Designing a Minibinder for the Death-on-curing Protein of Clostridium botulinum

Target sequence: MIIETLDKEDIFLIHQQTIEEFGGELGHFDNTDGKVQSILSQQYPSFGYEKYPTIFNKASMLMYFFIKGHCFRDGNKRVGLTVAKVFLGINGIELDLTNEQAIQLTLGIASCTLRNIQIDKFIFEDLTSILEDNSYYEE

Starting binder: MSEDEEVEEEVEELFRDEEFREILENGDEFDPDSFRKFIRKLRKLLRKAKSSGNSAASVLRRLLLLFYIYYILFSIRSSEEFADL

Here is the predicted structure of the unmutated complex.
């Protein structure tokens, strides 16, 4: 099955709409384009290896890195949540979290301290499971 | 009727739908059932357009993305905790 992926224009649209709805500064840093593209490249295999092979692996990667990556001046947490839901949604998968669940998940990711690679592995495995366990296929 | 012809007819019907046009023109009406309805229609049409090689696929993808963004953001708007970013 071919997984629908997101591109840079999609991310900037999500960010713009997030700021319009919730406020904050729309501004980019000098390195915003490069950061966004670096995260998006993780949707694809690299050197014949696919680090995020499943659709839920990819959704969790996008959510995590857009929350933590500081691509934008404001809205990074909302962008990360929205990107994950949009990514799943265009692939026919509805992430069904209450607002309280979504807030707690997003804040939990944002408050993570990256100490070593094994902690990151557990966060991704846990996040992938949370997304999968709270999603259903549409159609 | 071919799948390509079905896509073209369904796209024309979609753009004639008064509720769909109201969402496009005003954008601020937040009936979640209406958004879910059109998201399902757009997703189905996009699949058909891609499989038949119909040029409407790019427009349908953009509309689907936009409807999903609005659906998500309107569902979580007014939460002060989300405003803190």
């Amino acid at each position: 099955m071919i997984i629908e992926t997101l591109d840079k224009e999609d991310i900037f649209l999500i960010h713009q709409q997030t700021i319009e709805e919730f406020g904050g500064e729309l501004g980019h840093f000098d390195n915003t384009d490069g950061k966004v593209q670096s995260i998006l490249s993780q949707q694809y295999p690299s050197f014949g290896y696919e680090k995020y092979p499943t659709i839920f692996n990819k959704a969790s990667m996008l959510m995590y890195f857009f929350i933590k990556g500081h691509c934008f001046r404001d809205g990074n947490k909302r962008v990360g949540l929205t990107v994950a839901k949009v990514f799943l949604g265009i692939n026919g998968i509805e992430l069904d979290l209450t607002n309280e669940q979504a807030i707690q998940l997003t804040l939990g990711i944002a408050s993570c301290t990256l100490r070593n690679i094994q902690i990151d592995k557990f966060i991704f495995e846990d996040l992938t499971s949370i997304l999968e366990d709270n999603s259903y296929y549409e159609e | 009727m071919s799948e390509d012809e079905e896509v073209e007819e369904e796209v024309e019907e979609l753009f004639r739908d008064e509720e769909f046009r109201e969402i496009l023109e005003n954008g601020d009406e937040f009936d979640p059932d209406s958004f879910r309805k059109f998201i399902r229609k757009l997703r189905k049409l996009l699949r058909k357009a891609k499989s038949s090689g119909n040029s409407a696929a790019s427009v349908l993808r953009r509309l689907l993305l936009l409807f999903y963004i609005y659906y998500i953001l309107f569902s979580i708007r007014s939460s002060e905790e989300f405003a803190d970013l």

All structures and outcomes here are computed predictions, not measurements of binding.

Round 1. Binder R43, in helix 3, forms a salt bridge with target E94 and hydrogen-bonds to the G89 backbone, while L73, in helix 4, rests against Q17, E21 and F22. What do R43E and L73I do?

Result: The design ranks lower than the starting binder, which remains the running best. I73 keeps the same partners, but E43 loses the arginine's bonds and sits near target E138. Charge repulsion is a likely cause.

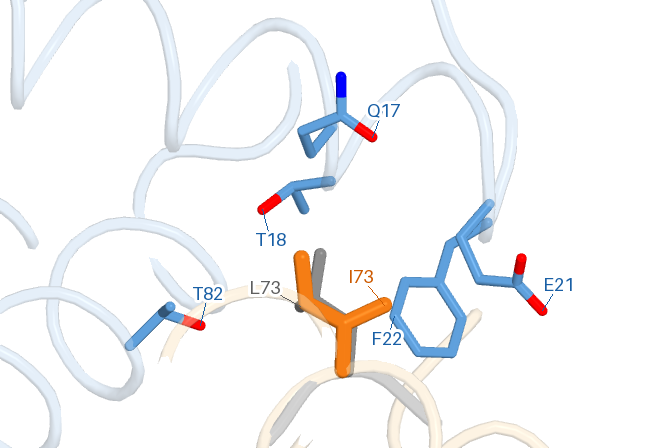
L73I beside target Q17, E21 and F22, with the old side chain gray, the new one orange and target residues blue. In every panel, a dashed line is a polar contact in that particular model; a bond that most other predictions lack is treated as absent in the text.

Round 2. Binder D28 lies in a loop with no stable target contact. How does D28R fare?

Result: The ranking holds level, and the mutation is dropped. R28 hydrogen-bonds to target Q17 and pairs with E20 and E21, while binder F74 loses E21. Exposed salt bridges may add little because water competes for the charges.

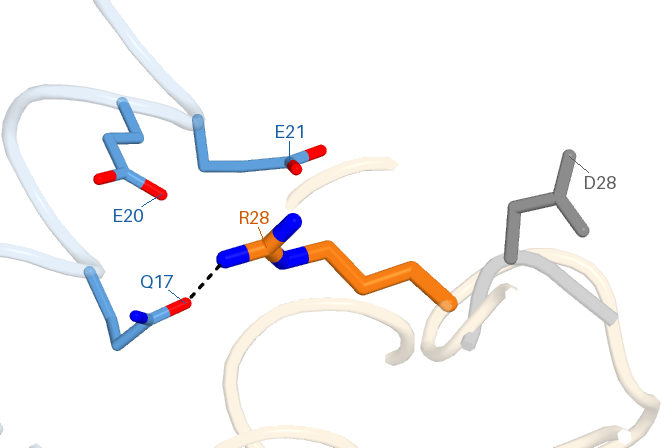
D28R with target Q17, E20 and E21.

Round 3. Binder F82, in helix 5, touches target R78, L81, A102 and I103, and L85, in the tail, leans on R78. What follows from F82K and L85K?

Result: Predicted binding is about the same, and neither is kept. Both lysines lack steady contacts, but binder E80 pairs with target R78, perhaps compensating.

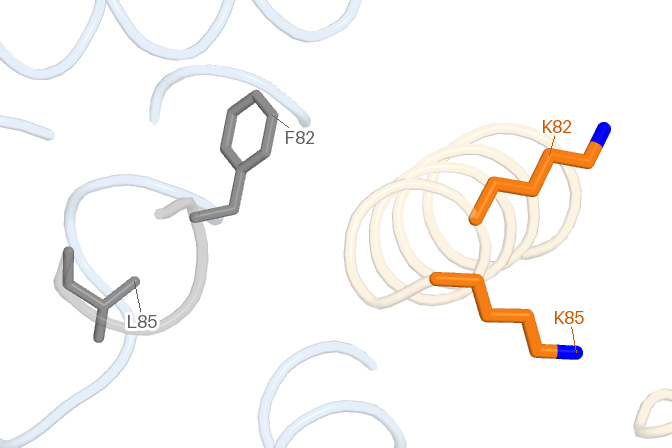
F82K and L85K, with the old binder overlaid on the new pose and no target residue close enough to draw.

Round 4. Binder R47, in helix 3, grazes target E139, and R77, in helix 4, lies against F22. What about R47E with R77K?

Result: The design ties with the running best and is set aside. E47 has no stable partner, while K77 retains target F22 and adds a salt bridge to E21. Binder R40 loses its bridge to E138, so the changes may cancel.

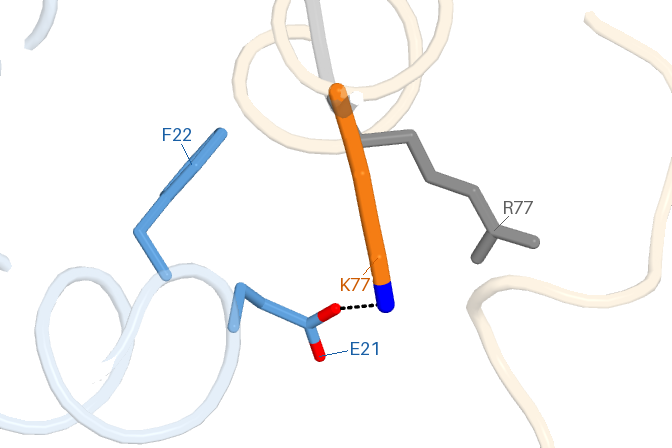
R77K with target E21 and F22.

Round 5. Binder D4, in helix 1, has no lasting target contact. What is the effect of D4Q?

Result: The ranking is essentially unchanged, and D4 stays. Q4 makes no steady contact either, which probably explains the tie.

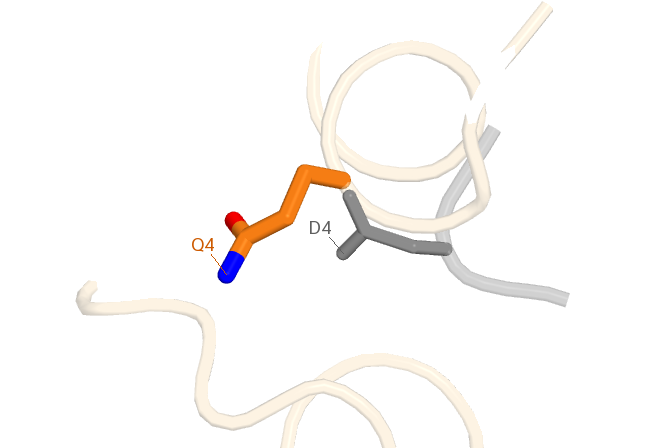
D4Q, with no target residue near enough to draw.

Round 6. Binder K50, in helix 3, pairs with target E4. R61, in helix 4, pairs with D10 and hydrogen-bonds to the T5 backbone, and F82 contacts L81 and I103. How do K50W, R61N and F82A perform?

Result: A large predicted loss rules them out. The binder cannot be placed reliably, so its new contacts are unknown. Since F82 was replaceable in round 3, removing two positive charges facing acidic residues is the likelier cause, though no mutation is isolated.

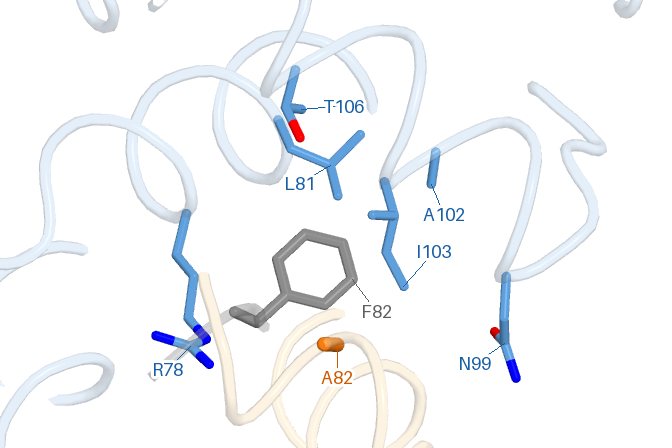
F82A with target R78, L81, A102 and I103.

Round 7. Binder K50 pairs with target E4, neighboring S51 has no steady partner, and I76, in helix 4, touches F22. What comes of K50R, S51R and I76M?

Result: The design ranks higher and becomes the running best, carrying all three forward. R50 keeps the bridge to target E4, R51 finds no partner, and M76 reaches L81 as well as F22. Flexible methionine may fit this nonpolar patch better, but the credit cannot be divided.

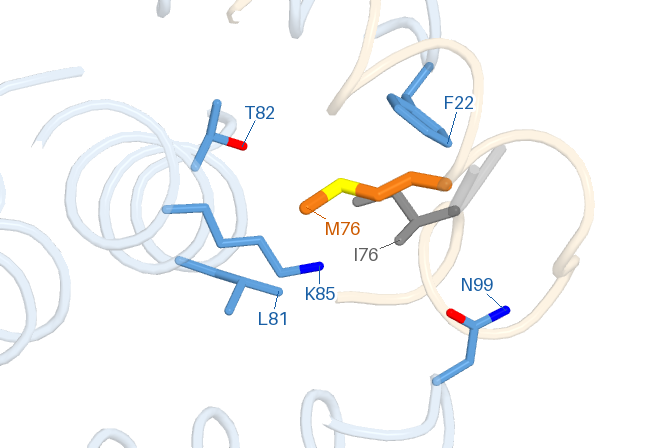
I76M with target F22 and L81.

Round 8. In helix 4, binder Y68 hydrogen-bonds to target E94 and the G89 backbone, and I69 nestles against L13, I14 and Q17. How do Y68F and I69K change things?

Result: The design is predicted to bind far worse and is discarded. F68 still touches target G89 and I90 but lacks the hydroxyl for those bonds, and K69 retains only Q17. Lost hydrogen bonds and a charge facing nonpolar residues could both contribute.

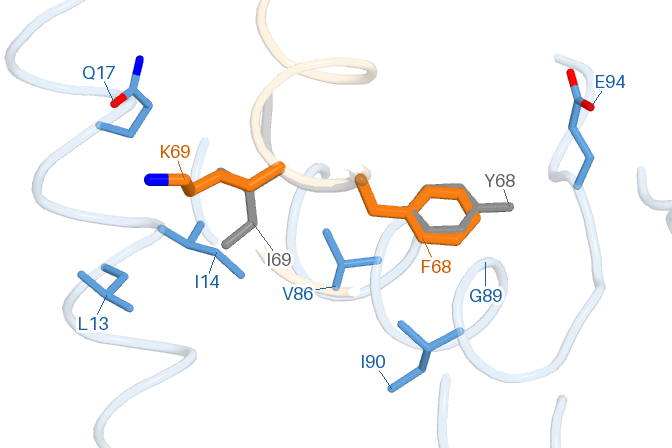
Y68F and I69K with target L13, I14, Q17, G89, I90 and E94.

Round 9. Binder L46, in helix 3, brushes target E4, and Y70, in helix 4, rests on Q17. What do L46N and Y70N bring?

Result: There is no clear predicted change, and neither is retained. The asparagines only skim those same target residues, suggesting that both positions are peripheral.

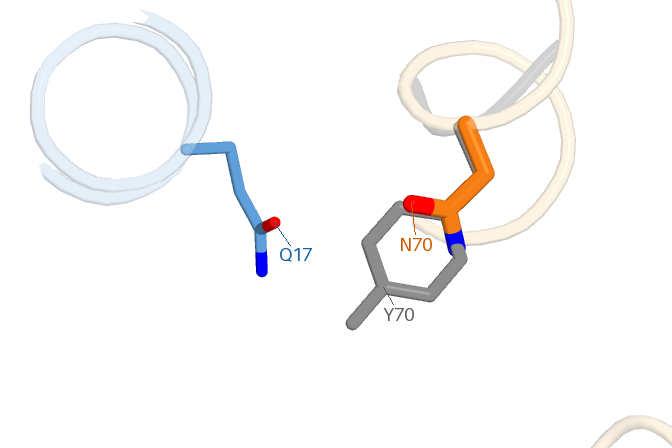
Y70N with target Q17.

Round 10. Binder R61 bonds to target T5 and D10, L64 in the same helix contacts I90, and loop residue S79 grazes N99 and I103. What is expected of R61W, L64I and S79H?

Result: The combination is expected to hurt and is dropped. H79 hydrogen-bonds to target N99, but I64 hardly reaches I90, and W61 trades its polar bonds for packing against E4 and I90. Losing the positive charge may matter, as may the looser fit at 64.

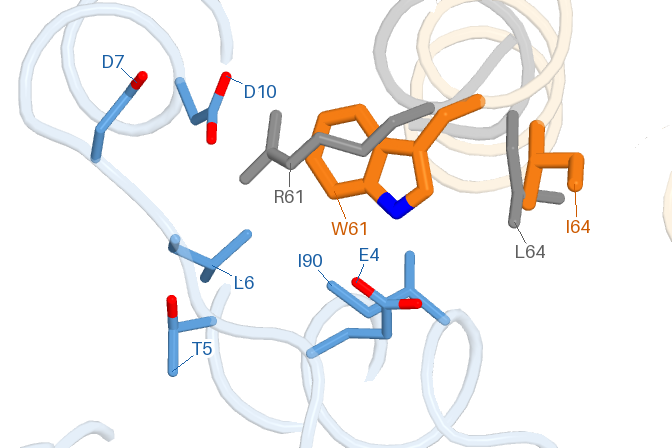
R61W and L64I with target E4, T5, D10 and I90.

Round 11. Binder E81, in helix 5, lies against target I103. Where does E81D rank?

Result: It ranks alongside the running best and is not adopted. D81 keeps target I103 and approaches the like-charged E100, apparently at little cost.

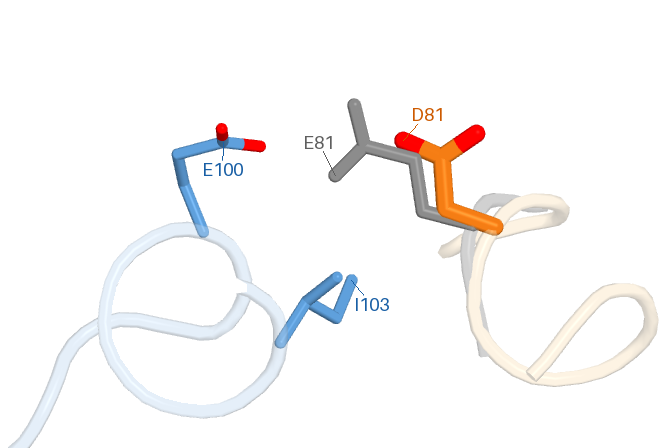
E81D with target E100 and I103.

Round 12. Binder L46 brushes target E4, L73 now contacts Q17 and T82, and E81 touches I103. What happens with L46K, L73A and E81L?

Result: Predicted binding holds steady, and none is carried forward. K46 pairs with target E4, L81 keeps I103, and A73 scarcely reaches Q17. Either leucine's bulk at 73 is dispensable or the other mutations offset its loss.

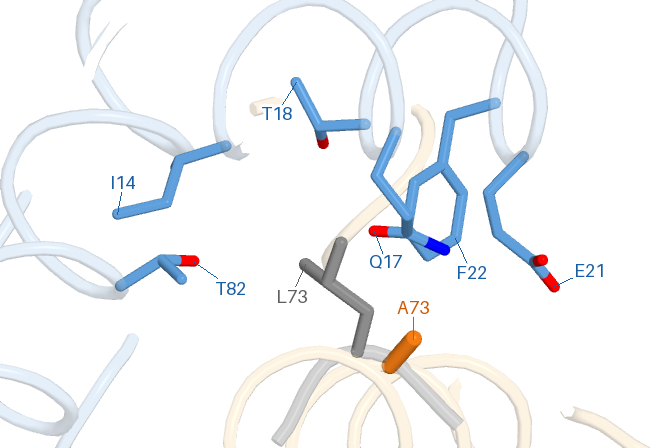
L73A with target Q17, F22 and T82.

Round 13. Binder R62, in helix 4, forms a salt bridge with target E9, and E81 touches I103. What about R62H and E81M?

Result: The outcome is a tie, so the running best stands. H62 has no stable contact, while M81 touches target E100 and I103. The E9 bridge seems optional, and position 81 appears tolerant.

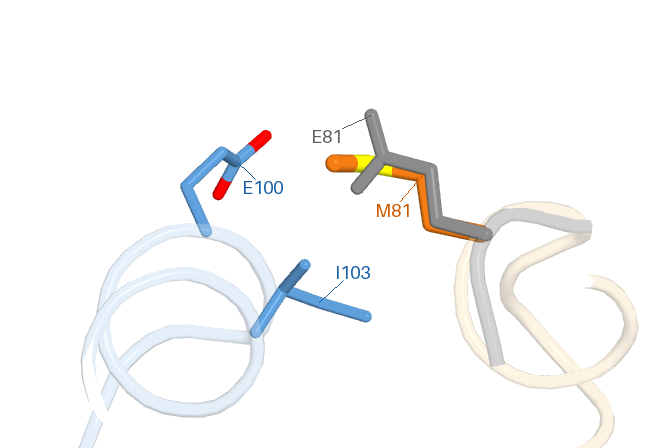
E81M with target E100 and I103.

Round 14. In helix 4, binder I72 sits against target T82, K85 and V86, and L73 against Q17 and T82. How do I72K and L73A fare?

Result: Predicted binding is weaker, and both are rejected. K72 gives up that packing for a salt bridge with target E94, and A73 only grazes Q17 and E21. Because L73A was tolerated in round 12, I72K is the likelier cause.

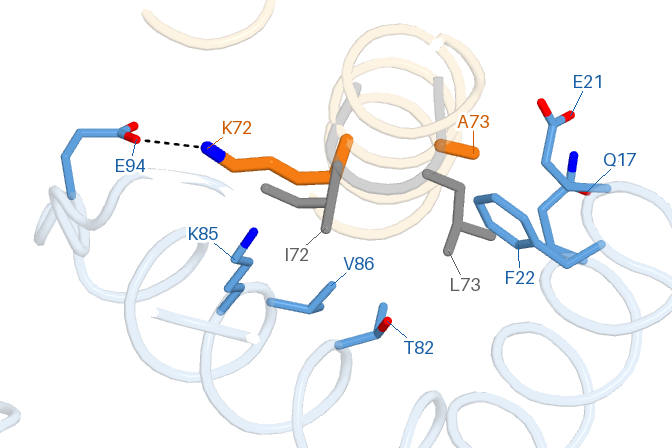
I72K and L73A with target Q17, T82, K85, V86 and E94.

Round 15. Binder R61 pairs with target D10 and hydrogen-bonds to the T5 backbone. What does R61K do?

Result: This is a predicted gain, and K61 joins the running best. It keeps the bond to target T5 and moves its salt bridge to E4. Unlike asparagine or tryptophan, lysine preserves the charge, and its slimmer tip may fit this acidic patch better than arginine's.

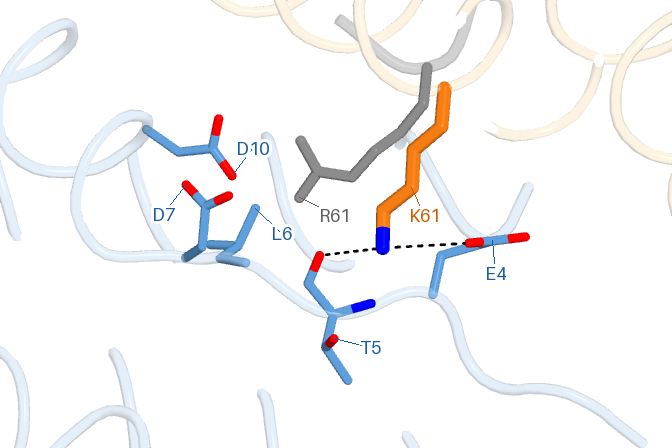
R61K with target E4, T5 and D10.

Round 16. In helix 4, binder L65 contacts target D10 and I90, and I69 contacts L13, I14 and V86. What follows from L65V and I69V?

Result: The design is predicted to bind better, and both are kept. V65 retains its partners, V69 touches target I14 and Q17, binder K61 switches from E4 to D10, and binder R62 adds a bridge to D7. Smaller nonpolar side chains may let the helix settle more comfortably, though neither is tested alone.

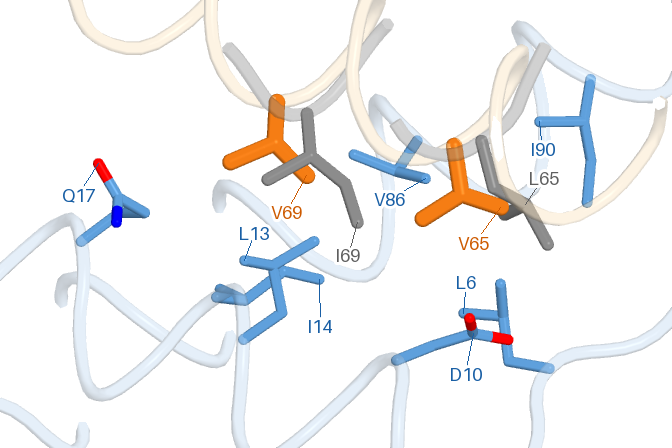
L65V and I69V with target D10, L13, I14, Q17, V86 and I90.

The best design overall carries K50R, S51R, R61K, L65V, I69V and I76M. It ranks far higher than the start, with a confidently predicted interface.

Final binder: MSEDEEVEEEVEELFRDEEFREILENGDEFDPDSFRKFIRKLRKLLRKARRSGNSAASVLKRLLVLFYVYYILFSMRSSEEFADL

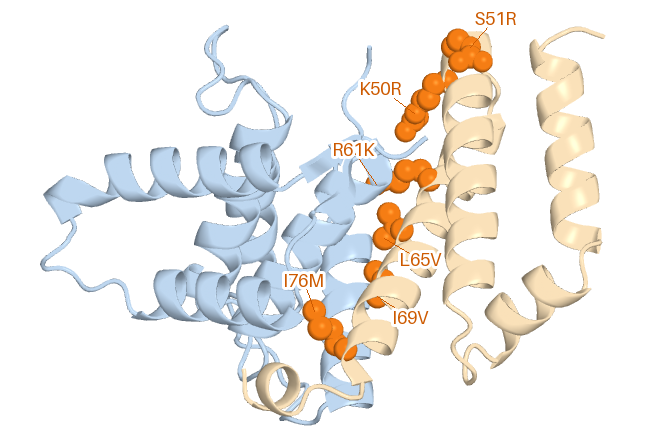
The final complex, with the target pale blue, the binder pale orange and the mutated side chains as orange spheres.

For this target, the predictions favor a binder whose helix 4 presents nonpolar side chains, flanked by positive charges. Binder V65, V69 and I72 cover target I14, V86 and I90, with L64 alongside and M76 on F22. Y68 supplies both ring packing and a hydrogen bond to target E94. Binder R43 meets the target's G89 backbone near acidic residues, R50 pairs with E4, and lysine at 61 engages T5 and D10, where it is preferred to arginine. Binder positions 46, 70 and 81 appear forgiving.

The predictions argue against lysine at binder positions 69 or 72, an acid at 43, a neutral residue at 61 and removal of the Y68 hydroxyl, although each appears only alongside other mutations. Extra salt bridges at the edge of the interface bring no clear predicted benefit.